The target is glutathione S-transferase from Bdelloidea.

Target sequence: MHYVSDELCKLGQPTLYPTAEVEELENYFNEILGVHVRRYGYWLMFQSDGMENELRNCWLRDTVGFEKWIQQHFFGPIKALATTGMDIHEQASLASKEHIDQVFEKVNQKLEEHGGLYLFKTTYPTAADFTLAALAYPMIFPSQCDGLIIKYDPNIMSRQMYEQVTTYREQRAGKLVLRMYEQHRIVDRIQPNHA

Starting nanobody, numbered sequentially along the chain: QVQLVESGGGLVQAGGSLRLSCAASERINSNYIMGWFRQAPGKEREFVAAIVWSDGFTDYADSVKGRFTISRDNNKNTISLQMNSLKPEDTAVYYCAAAIVTFDGFPLTISFHWGQGTQVTVSS

Modelled complex:
């Protein structure tokens, strides 16, 4: 986020890092939330054929021509690699859910304590708000990402996935994330679907 | 960029065997899926076999199951394709491929890399 903050400052916008506590909270999100939302998110999505089809389409969207067809034949190996590489199974995924719940509770408490629109007492979002919104995608599924990443579609989600996404979206933290996507062009900040 | 170099192609009679090898210019690690594709004259490139480097999980096209075996050698930084009971229909240019998977964001990302290919010709 420092590169983005520096570019905004060149355009006369305020820094995304007005205090050291902003970067500390951003680092906390990067260290804790990212790994756990990926593991738990994929585990939830692997519970339904509809969500697996969305993953296949998402993983292969930016490929061209016959290479996309070839990449579709690799879905099984990629799923196996993801499962092993991220330790995606029930026990580890439920442990990841506990970490996600702790992060959401910390955010809920911080928002409640100062009654502000953002994680810090500012009239604009800081790097912490942007980082939370970007990392929380697998728990929230903002509609602004439909057709760009994975669309929000309760009809193809498992019952468990639908209930969990709904629970997170209804919290203060989830409402902040939804507000960030609606108002602050988070879609342009989502990491590309390739290395 | 990783470079992939195939070897072991050639002419063989039907029913024979051949072993292809693919060397990588960079260390292959746990984020790699390695594989073999082939393209026969007048046909599109088709999947043959894949191996997940980290755990050895393999997948094969139906047309080669039971006849072809993909394997890895971590020490030599290579994959191989053992081709047994070869048929004239196996005649093609065989390409080594790498898919490099990155897990540090959501969704995961994949980059694809190809070798230059090696000719396999099976005479009837």
């Amino acid at each position: 986020m420092h590169y983005v903050s520096d570019e905004l400052c060149k355009l006369g916008q305020p820094t995304l890092y007005p205090t050291a506590e902003v970067e500390e909270l951003e680092n906390y999100f990067n260290e804790i939330l990212g790994v756990h939302v990926r593991r738990y998110g994929y585990w939830l999505m692997f519970q339904s054929d509809g969500m697996e089809n969305e993953l296949r389409n998402c993983w292969l969207r930016d490929t061209v021509g016959f290479e996309k067809w070839i990449q579709q034949h690799f879905f099984g190996p990629i799923k196996a690699l993801a499962t092993t590489g991220m330790d995606i199974h029930e026990q580890a995924s439920l442990a990841s859910k506990e970490h996600i719940d702790q992060v959401f509770e910390k955010v809920n408490q911080k928002l409640e304590e100062h009654g502000g629109l953002y994680l810090f007492k500012t009239t604009y979002p800081t790097a912490a708000d942007f980082t939370l919104a970007a990392l929380a995608y697998p728990m929230i599924f903002p509609s602004q990402c439909d057709g760009l990443i994975i669309k929000y579609d309760p009809n193809i989600m498992s019952r468990q996935m639908y209930e969990q996404v709904t629970t997170y979206r209804e919290q203060r933290a989830g409402k902040l994330v939804l507000r960030m996507y609606e108002q602050h062009r988070i879609v342009d900040r989502i990491q590309p679907n390739h290395a | 960029q990783v470079q992939l170099v195939e070897s072991g192609g050639g002419l063989v009679q039907a029913g024979g065997s051949l072993r292809l090898s693919c060397a990588a210019s960079e260390r292959i690690n746990s984020n790699y899926i390695m594989g073999w594709f082939r393209q026969a004259p007048g046909k599109e490139r088709e999947f043959v076999a894949a191996i997940v480097w980290s755990d050895g999980f393999t997948d094969y096209a139906d047309s080669v199951k039971g006849r072809f075996t993909i394997s890895r050698d971590n020490n030599k930084n290579t994959i191989s394709l053992q081709m047994n009971s070869l048929k004239p229909e196996d005649t093609a240019v065989y390409y080594c491929a790498a898919a490099i998977v990155t897990f540090d964001g959501f969704p995961l990302t994949i980059s694809f890399h190809w070798g230059q290919g090696t000719q396999v010709t099976v005479s009837s």

Every structure and binding outcome described here is a computational prediction, not a measurement.

Round 1. What happens with T109K, in the binder's CDR3 loop?

Result: Predicted binding is unchanged, and the starting design remains the running best. Thr109 only grazes the target's His194, and the longer, positively charged lysine finds no steady partner. The position seems to contribute little with either side chain.

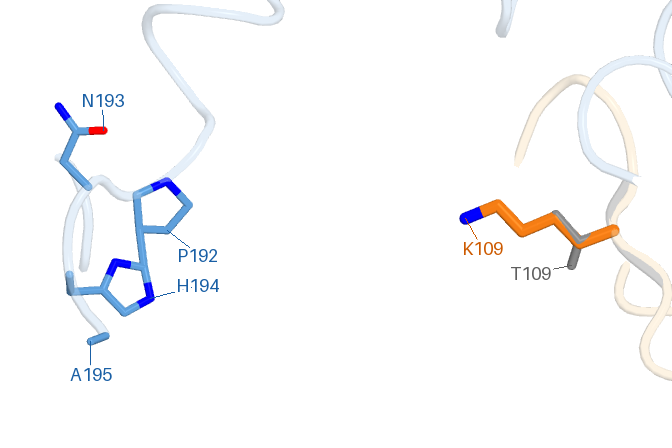
T109K near target Pro192, Asn193, His194 and Ala195, with the old side chain gray, the new one orange and target residues blue. Each close-up shows one of several predicted models, with close polar atoms joined by dashes; the text counts only contacts that most of the models share.

Round 2. How does F106V, also in CDR3, affect the design?

Result: The edit is predicted to diminish binding and is dropped. Phe106 packs against the target's Tyr42, Met45, Tyr137, Pro138 and Ile150. Valine keeps Pro138, touches Arg38 and makes a backbone hydrogen bond to Tyr137, but loses Tyr42, Met45 and Ile150. It is probably too small to cover this hydrophobic patch as the ring does.

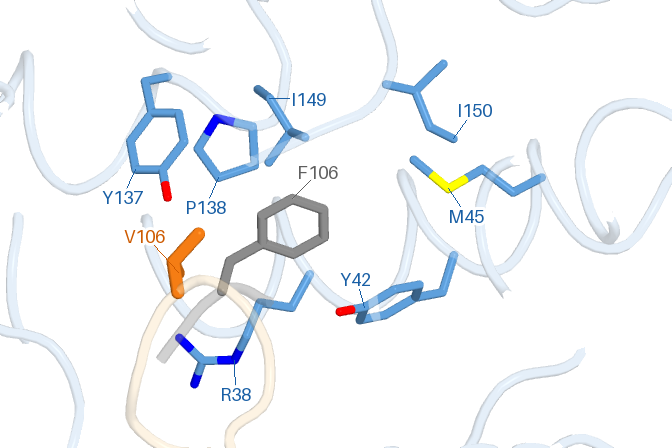
F106V with target Arg38, Tyr42, Met45, Tyr137, Pro138 and Ile150.

Round 3. What does D104Q do in the same loop?

Result: Predicted binding stays about the same, so the edit is not kept. Asp104 hardly meets the target's Arg38, while Gln104 makes a backbone hydrogen bond to it. Neither the new bond nor the removal of a negative charge appears to matter much.

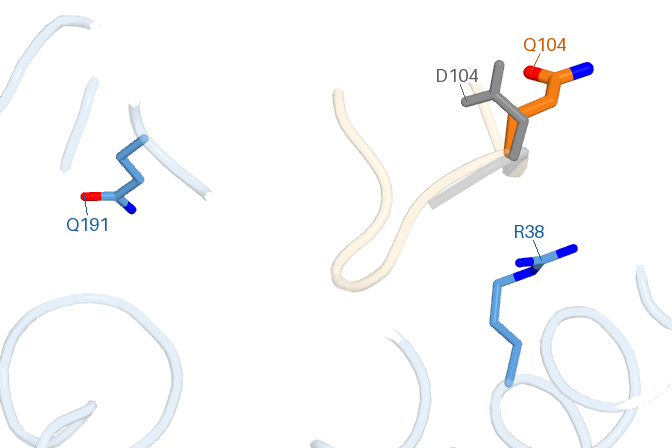
D104Q with target Arg38 and Gln191.

Round 4. How does the binder respond to F112W, late in CDR3?

Result: Predicted binding is improved, and F112W enters the running best. Phe112 rests on the target's Gln71 and Phe74. Tryptophan keeps Phe74, trades Gln71 for Ile70 and hydrogen-bonds to Thr63 in a target loop. Its larger ring system and its NH donor, which phenylalanine lacks, plausibly suit this mix of nonpolar and polar neighbours. Elsewhere, the binder's Trp114 gives up target Ile70, and its Phe103 gains target Gly85.

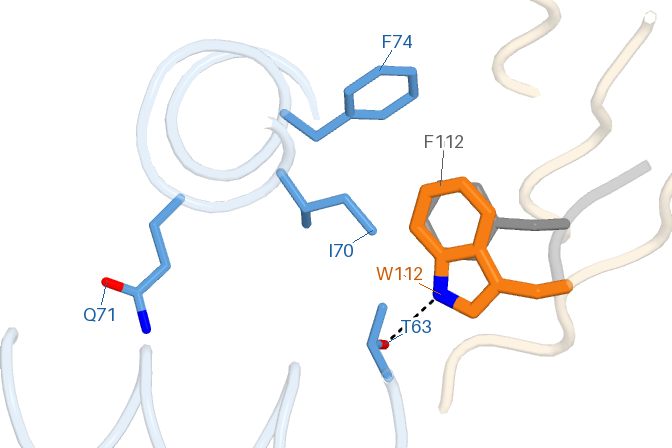
F112W with target Thr63, Ile70, Gln71 and Phe74.

Round 5. What follows from N31P, in CDR1?

Result: There is no appreciable change in predicted binding, and the running best stands. Asn31 just brushes the target's Leu81, whereas proline packs against it. However, the binder's Val101 loses Leu81 and its Ile33 loses target Ile78, so gains and losses may cancel.

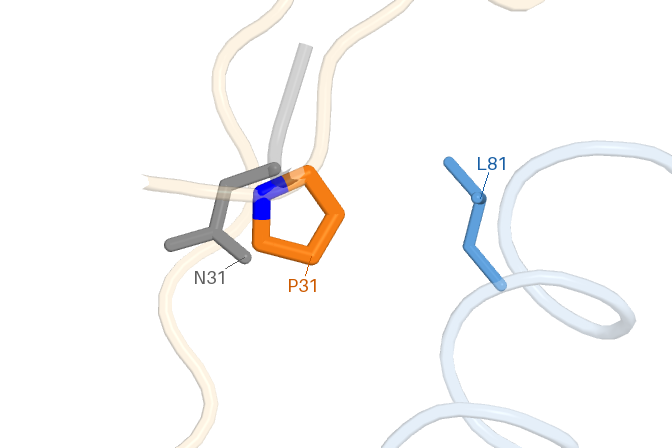
N31P with target Leu81.

Round 6. How does the design fare with F106I, in CDR3?

Result: Predicted binding is reduced, so Phe106 stays. Isoleucine retains the target's Tyr42, Met45, Pro138 and Ile150, adds Arg38 and Gly41, and loses Ile149. Its packing on target Tyr137 gives way to a backbone hydrogen bond, as with valine. Since isoleucine reaches much of the patch and still falls short, the flat aromatic ring may matter as well as size.

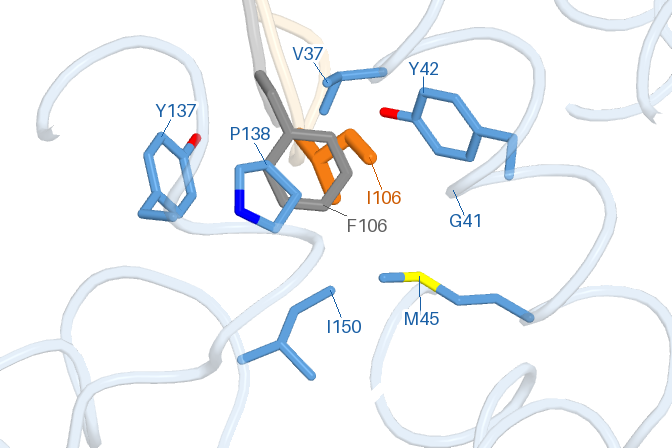
F106I with target Gly41, Tyr42, Met45, Tyr137, Pro138 and Ile150.

Round 7. What is the effect of P107L, one residue along?

Result: This edit is predicted to impair binding and is set aside. Pro107 lies against the target's Cys58 and Ile149, but leucine touches Leu148 instead. The binder's Phe103 also loses its backbone hydrogen bond to target Arg38 and its packing on Leu81 and Gly85, while gaining Tyr42. Proline restricts the backbone, so it may hold CDR3 in a shape that serves its neighbours.

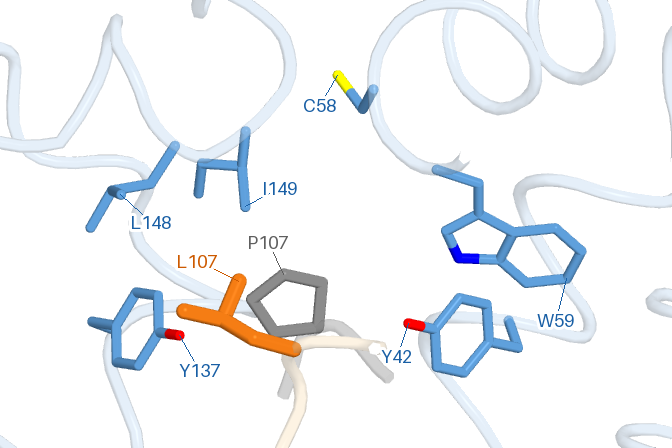
P107L with target Cys58, Leu148 and Ile149.

Round 8. What comes of I33T, in CDR1?

Result: Predicted binding is greatly reduced, and the edit is discarded. Ile33 sits on a nonpolar helical surface formed by the target's Phe74, Pro77, Ile78 and Leu81. Threonine keeps only Phe74. Being shorter and carrying a hydroxyl, it probably lacks both the reach and the hydrophobic character this surface calls for.

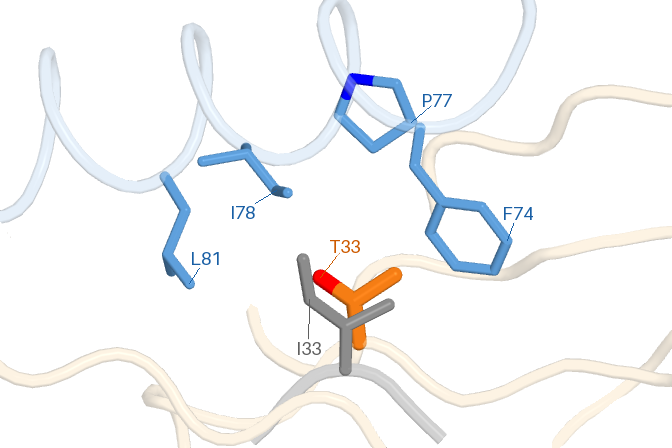
I33T with target Phe74, Pro77, Ile78 and Leu81.

Round 9. What does D59N do in the binder's CDR2?

Result: Predicted binding is essentially unchanged, and the binder keeps Asp59. Here the aspartate makes only marginal contact with the target's His73, while asparagine hydrogen-bonds to that residue's backbone. The two side chains are alike in size and both polar, which may explain why either serves.

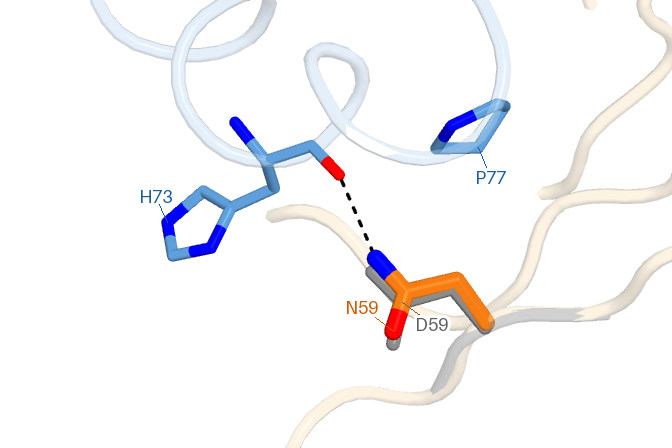
D59N with target His73 and Pro77, the old binder laid onto the new pose.

Round 10. How does V52W, also in CDR2, play out?

Result: The edit is predicted to diminish binding, so Val52 remains. Valine packs on the target's Pro77 and Leu81. Tryptophan keeps Pro77 but exchanges Leu81 for Ala80, and the binder's Phe103 loses target Gly85. The bulky ring may be unable to settle against the helix where valine fits.

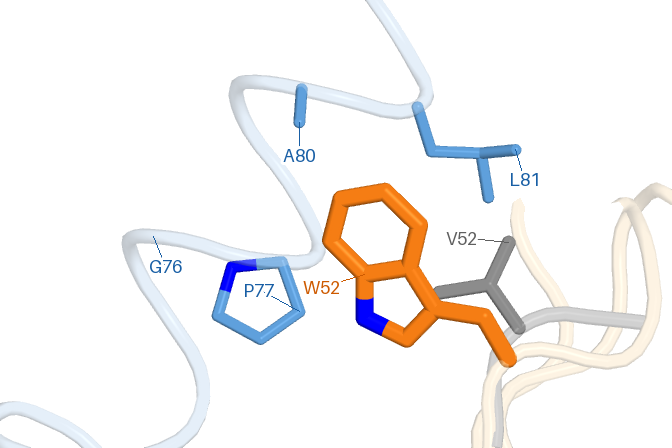
V52W with target Pro77, Ala80 and Leu81.

Round 11. What happens with L108F, in CDR3?

Result: Predicted binding is sharply reduced, and the edit is not carried forward. Leu108 packs on the target's Trp59 and Ile78 and makes a backbone hydrogen bond to Tyr42. Phenylalanine keeps all of this, adds packing on target Tyr42, Leu55 and Ala82, and forms a backbone hydrogen bond to Trp59. These contacts do not explain the drop, though the rigid ring might crowd a site that fits leucine.

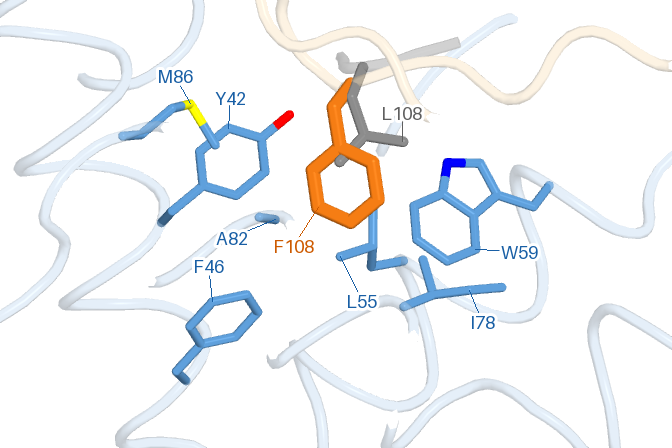
L108F with target Tyr42, Leu55, Trp59, Ile78 and Ala82.

Round 12. What is the effect of F103W, in the same loop?

Result: The edit is predicted to boost binding and joins F112W in the running best. Like phenylalanine, Trp103 packs on the target's Leu81, Gly85 and Met86 and makes a backbone hydrogen bond to Arg38. It also reaches target Ala82, while the binder's Val101 gains target Ile78. Glycine and alanine take up little space on a helix, likely leaving room for a broader ring to lie close.

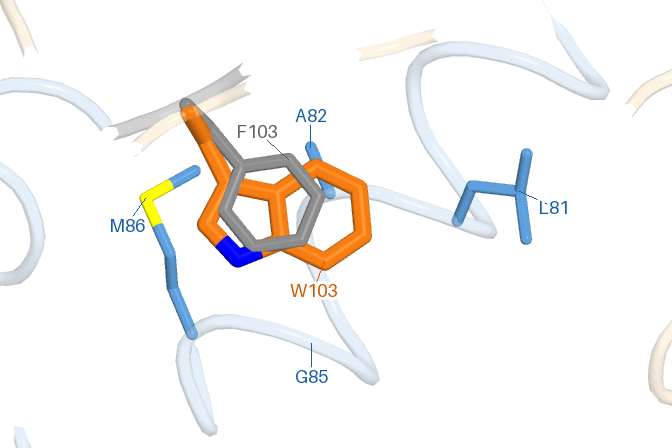
F103W with target Leu81, Ala82, Gly85 and Met86.

Round 13. How does the binder respond to D59Y, in CDR2?

Result: Predicted binding is reduced, and the running best is left as it is. In the current design, the binder's Asp59 packs on and hydrogen-bonds to the target's His73. Tyrosine abandons His73 for target Pro77, which the binder's Phe57 loses. Binder Phe106 and Trp112 also lose target Arg38 and Thr63, respectively. Given that asparagine is tolerated, bulk seems a likelier cause than the missing charge.

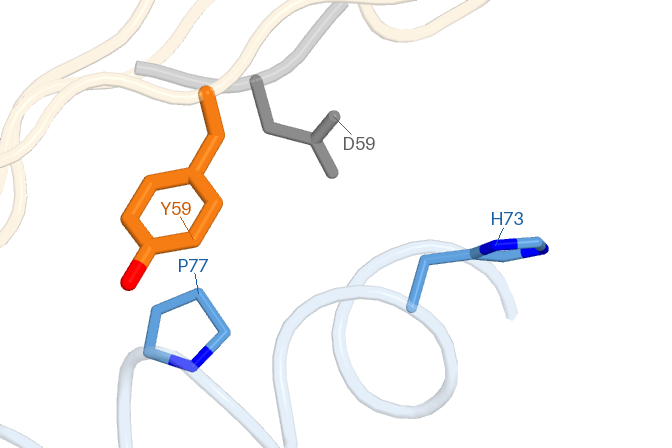
D59Y with target His73 and Pro77.

Round 14. What follows from S54Y, elsewhere in CDR2?

Result: Predicted binding holds level, and the edit is not adopted. Ser54 scarcely reaches the target's Leu81, and tyrosine rests on Thr84. The position probably lies at the rim of the interface, where a ring can be accommodated without adding much.

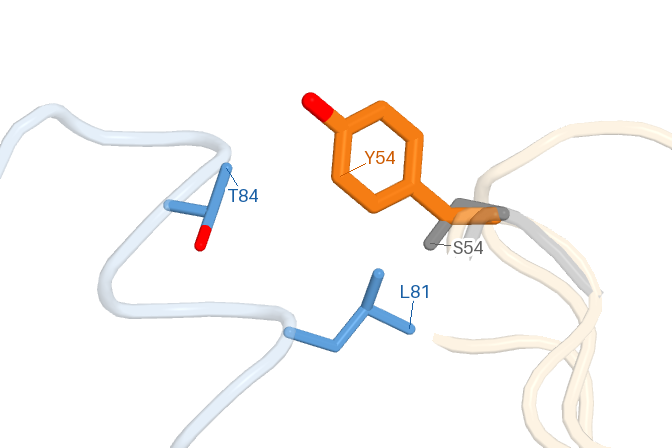
S54Y with target Leu81 and Thr84.

Round 15. What does P107R do in CDR3?

Result: It is predicted to impair binding, so Pro107 is retained. Arginine leaves the target's Cys58 and Ile149 and packs on Pro192. The binder's Trp103 gains contacts with target Tyr42 and Ile78 but loses its backbone hydrogen bond to Arg38. That bond also disappears with leucine at 107, supporting the idea that proline both supplies a compact contact and shapes the loop.

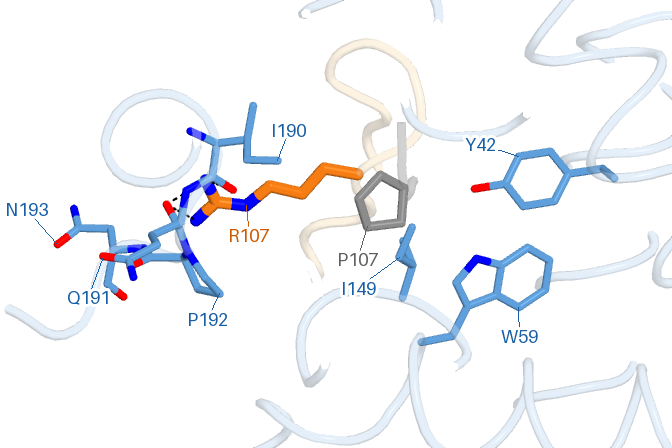
P107R with target Tyr42, Trp59, Ile149 and Pro192.

Round 16. How does the design fare with L108V, next door?

Result: Predicted binding is much reduced, and Leu108 stays. Valine preserves the backbone hydrogen bond to the target's Tyr42 and packs on Tyr42 and Trp59, but no longer reaches Ile78. With a smaller and a larger side chain both costly, the site appears to need leucine's particular length and shape.

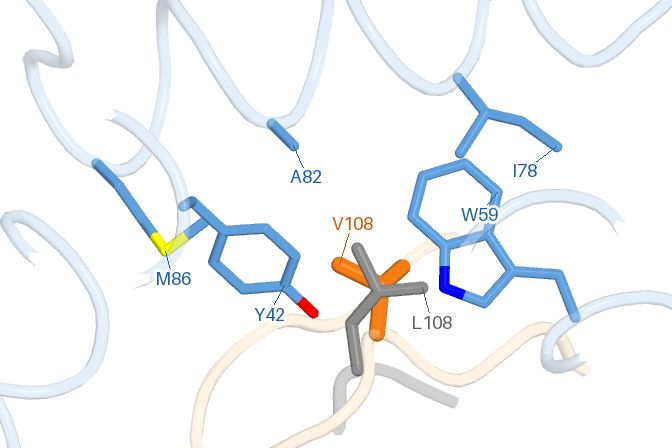
L108V with target Tyr42, Trp59 and Ile78.

Round 17. What comes of I33V, in CDR1?

Result: Predicted binding is reduced, and the edit is dropped. Valine touches the same target residues as isoleucine: Phe74, Pro77, Ile78 and Leu81. Elsewhere, binder Asp59 loses its hydrogen bond to target His73, and binder Trp103 loses target Ala82. One fewer carbon may loosen the fit, while staying nonpolar may explain why valine costs less than threonine.

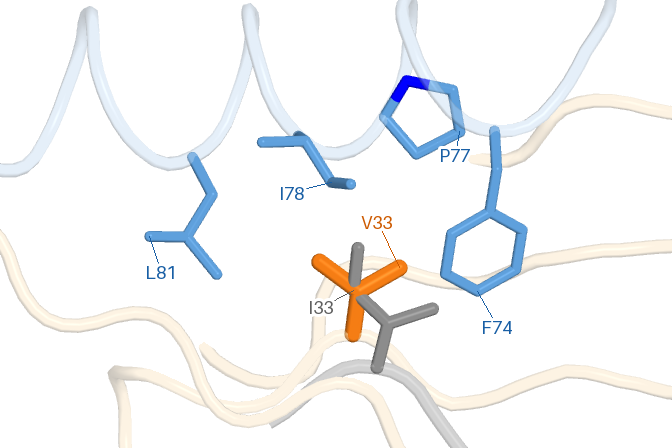
I33V with target Phe74, Pro77, Ile78 and Leu81.

Round 18. What happens with I33R, at the same position?

Result: The edit is predicted to diminish binding severely and is not kept. The complex can no longer be modelled with confidence, so the arginine's contacts are unknown. A long, charged side chain is presumably hard to bury against the target's Phe74, Pro77, Ile78 and Leu81, where isoleucine sits.

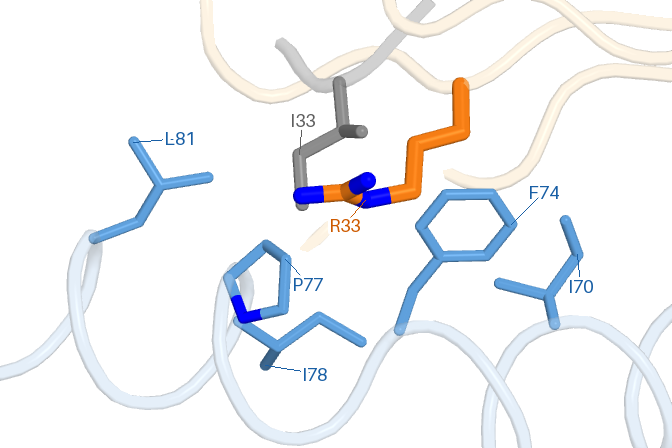
I33R with target Phe74, Pro77, Ile78 and Leu81.

The best design overall carries F112W and F103W. Its predicted binding is greatly improved over the start, and its interface is modelled with confidence.

Final sequence: QVQLVESGGGLVQAGGSLRLSCAASERINSNYIMGWFRQAPGKEREFVAAIVWSDGFTDYADSVKGRFTISRDNNKNTISLQMNSLKPEDTAVYYCAAAIVTWDGFPLTISWHWGQGTQVTVSS

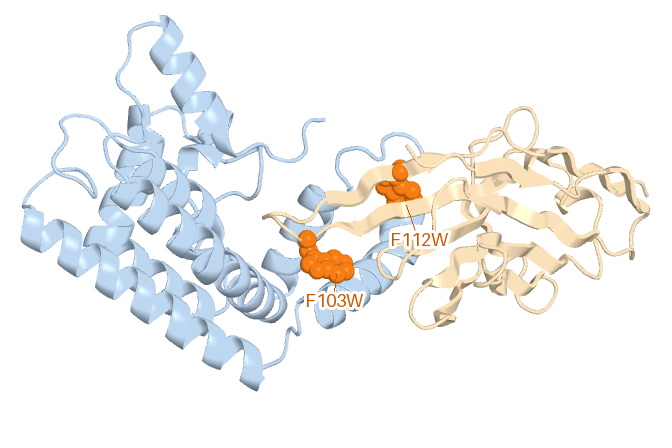
The whole final complex, with the target pale blue, the binder pale orange and the side chains that differ from the start as orange spheres.

What does this target want from a binder? The predictions favor closely fitted hydrophobic side chains on a largely helical surface. Binder position 33 does best with isoleucine, against target Phe74, Pro77, Ile78 and Leu81, and position 108 with leucine, against target Trp59 and Ile78. The largest predicted losses come from altering these two. The binder's framework adds to the coverage, with Phe37 and Phe47 on target Phe74.

In CDR3, the predictions favor tryptophan at 103, over target Leu81, Ala82, Gly85 and Met86, and at 112, beside target Thr63, Ile70 and Phe74. They also favor phenylalanine at 106, on the patch around target Tyr42 and Pro138, and proline at 107, by target Cys58 and Ile149. In CDR2, they prefer a compact valine at 52 and a small polar residue at 59, near target His73.

The changes they disfavor are shortening or adding polarity at binder position 33, resizing 108, removing the ring at 106, replacing Pro107, and placing large aromatics at 52 or 59. The edits tried at 31, 54, 104 and 109 leave predicted binding about the same, so a new contact alone is little reason to expect a better design.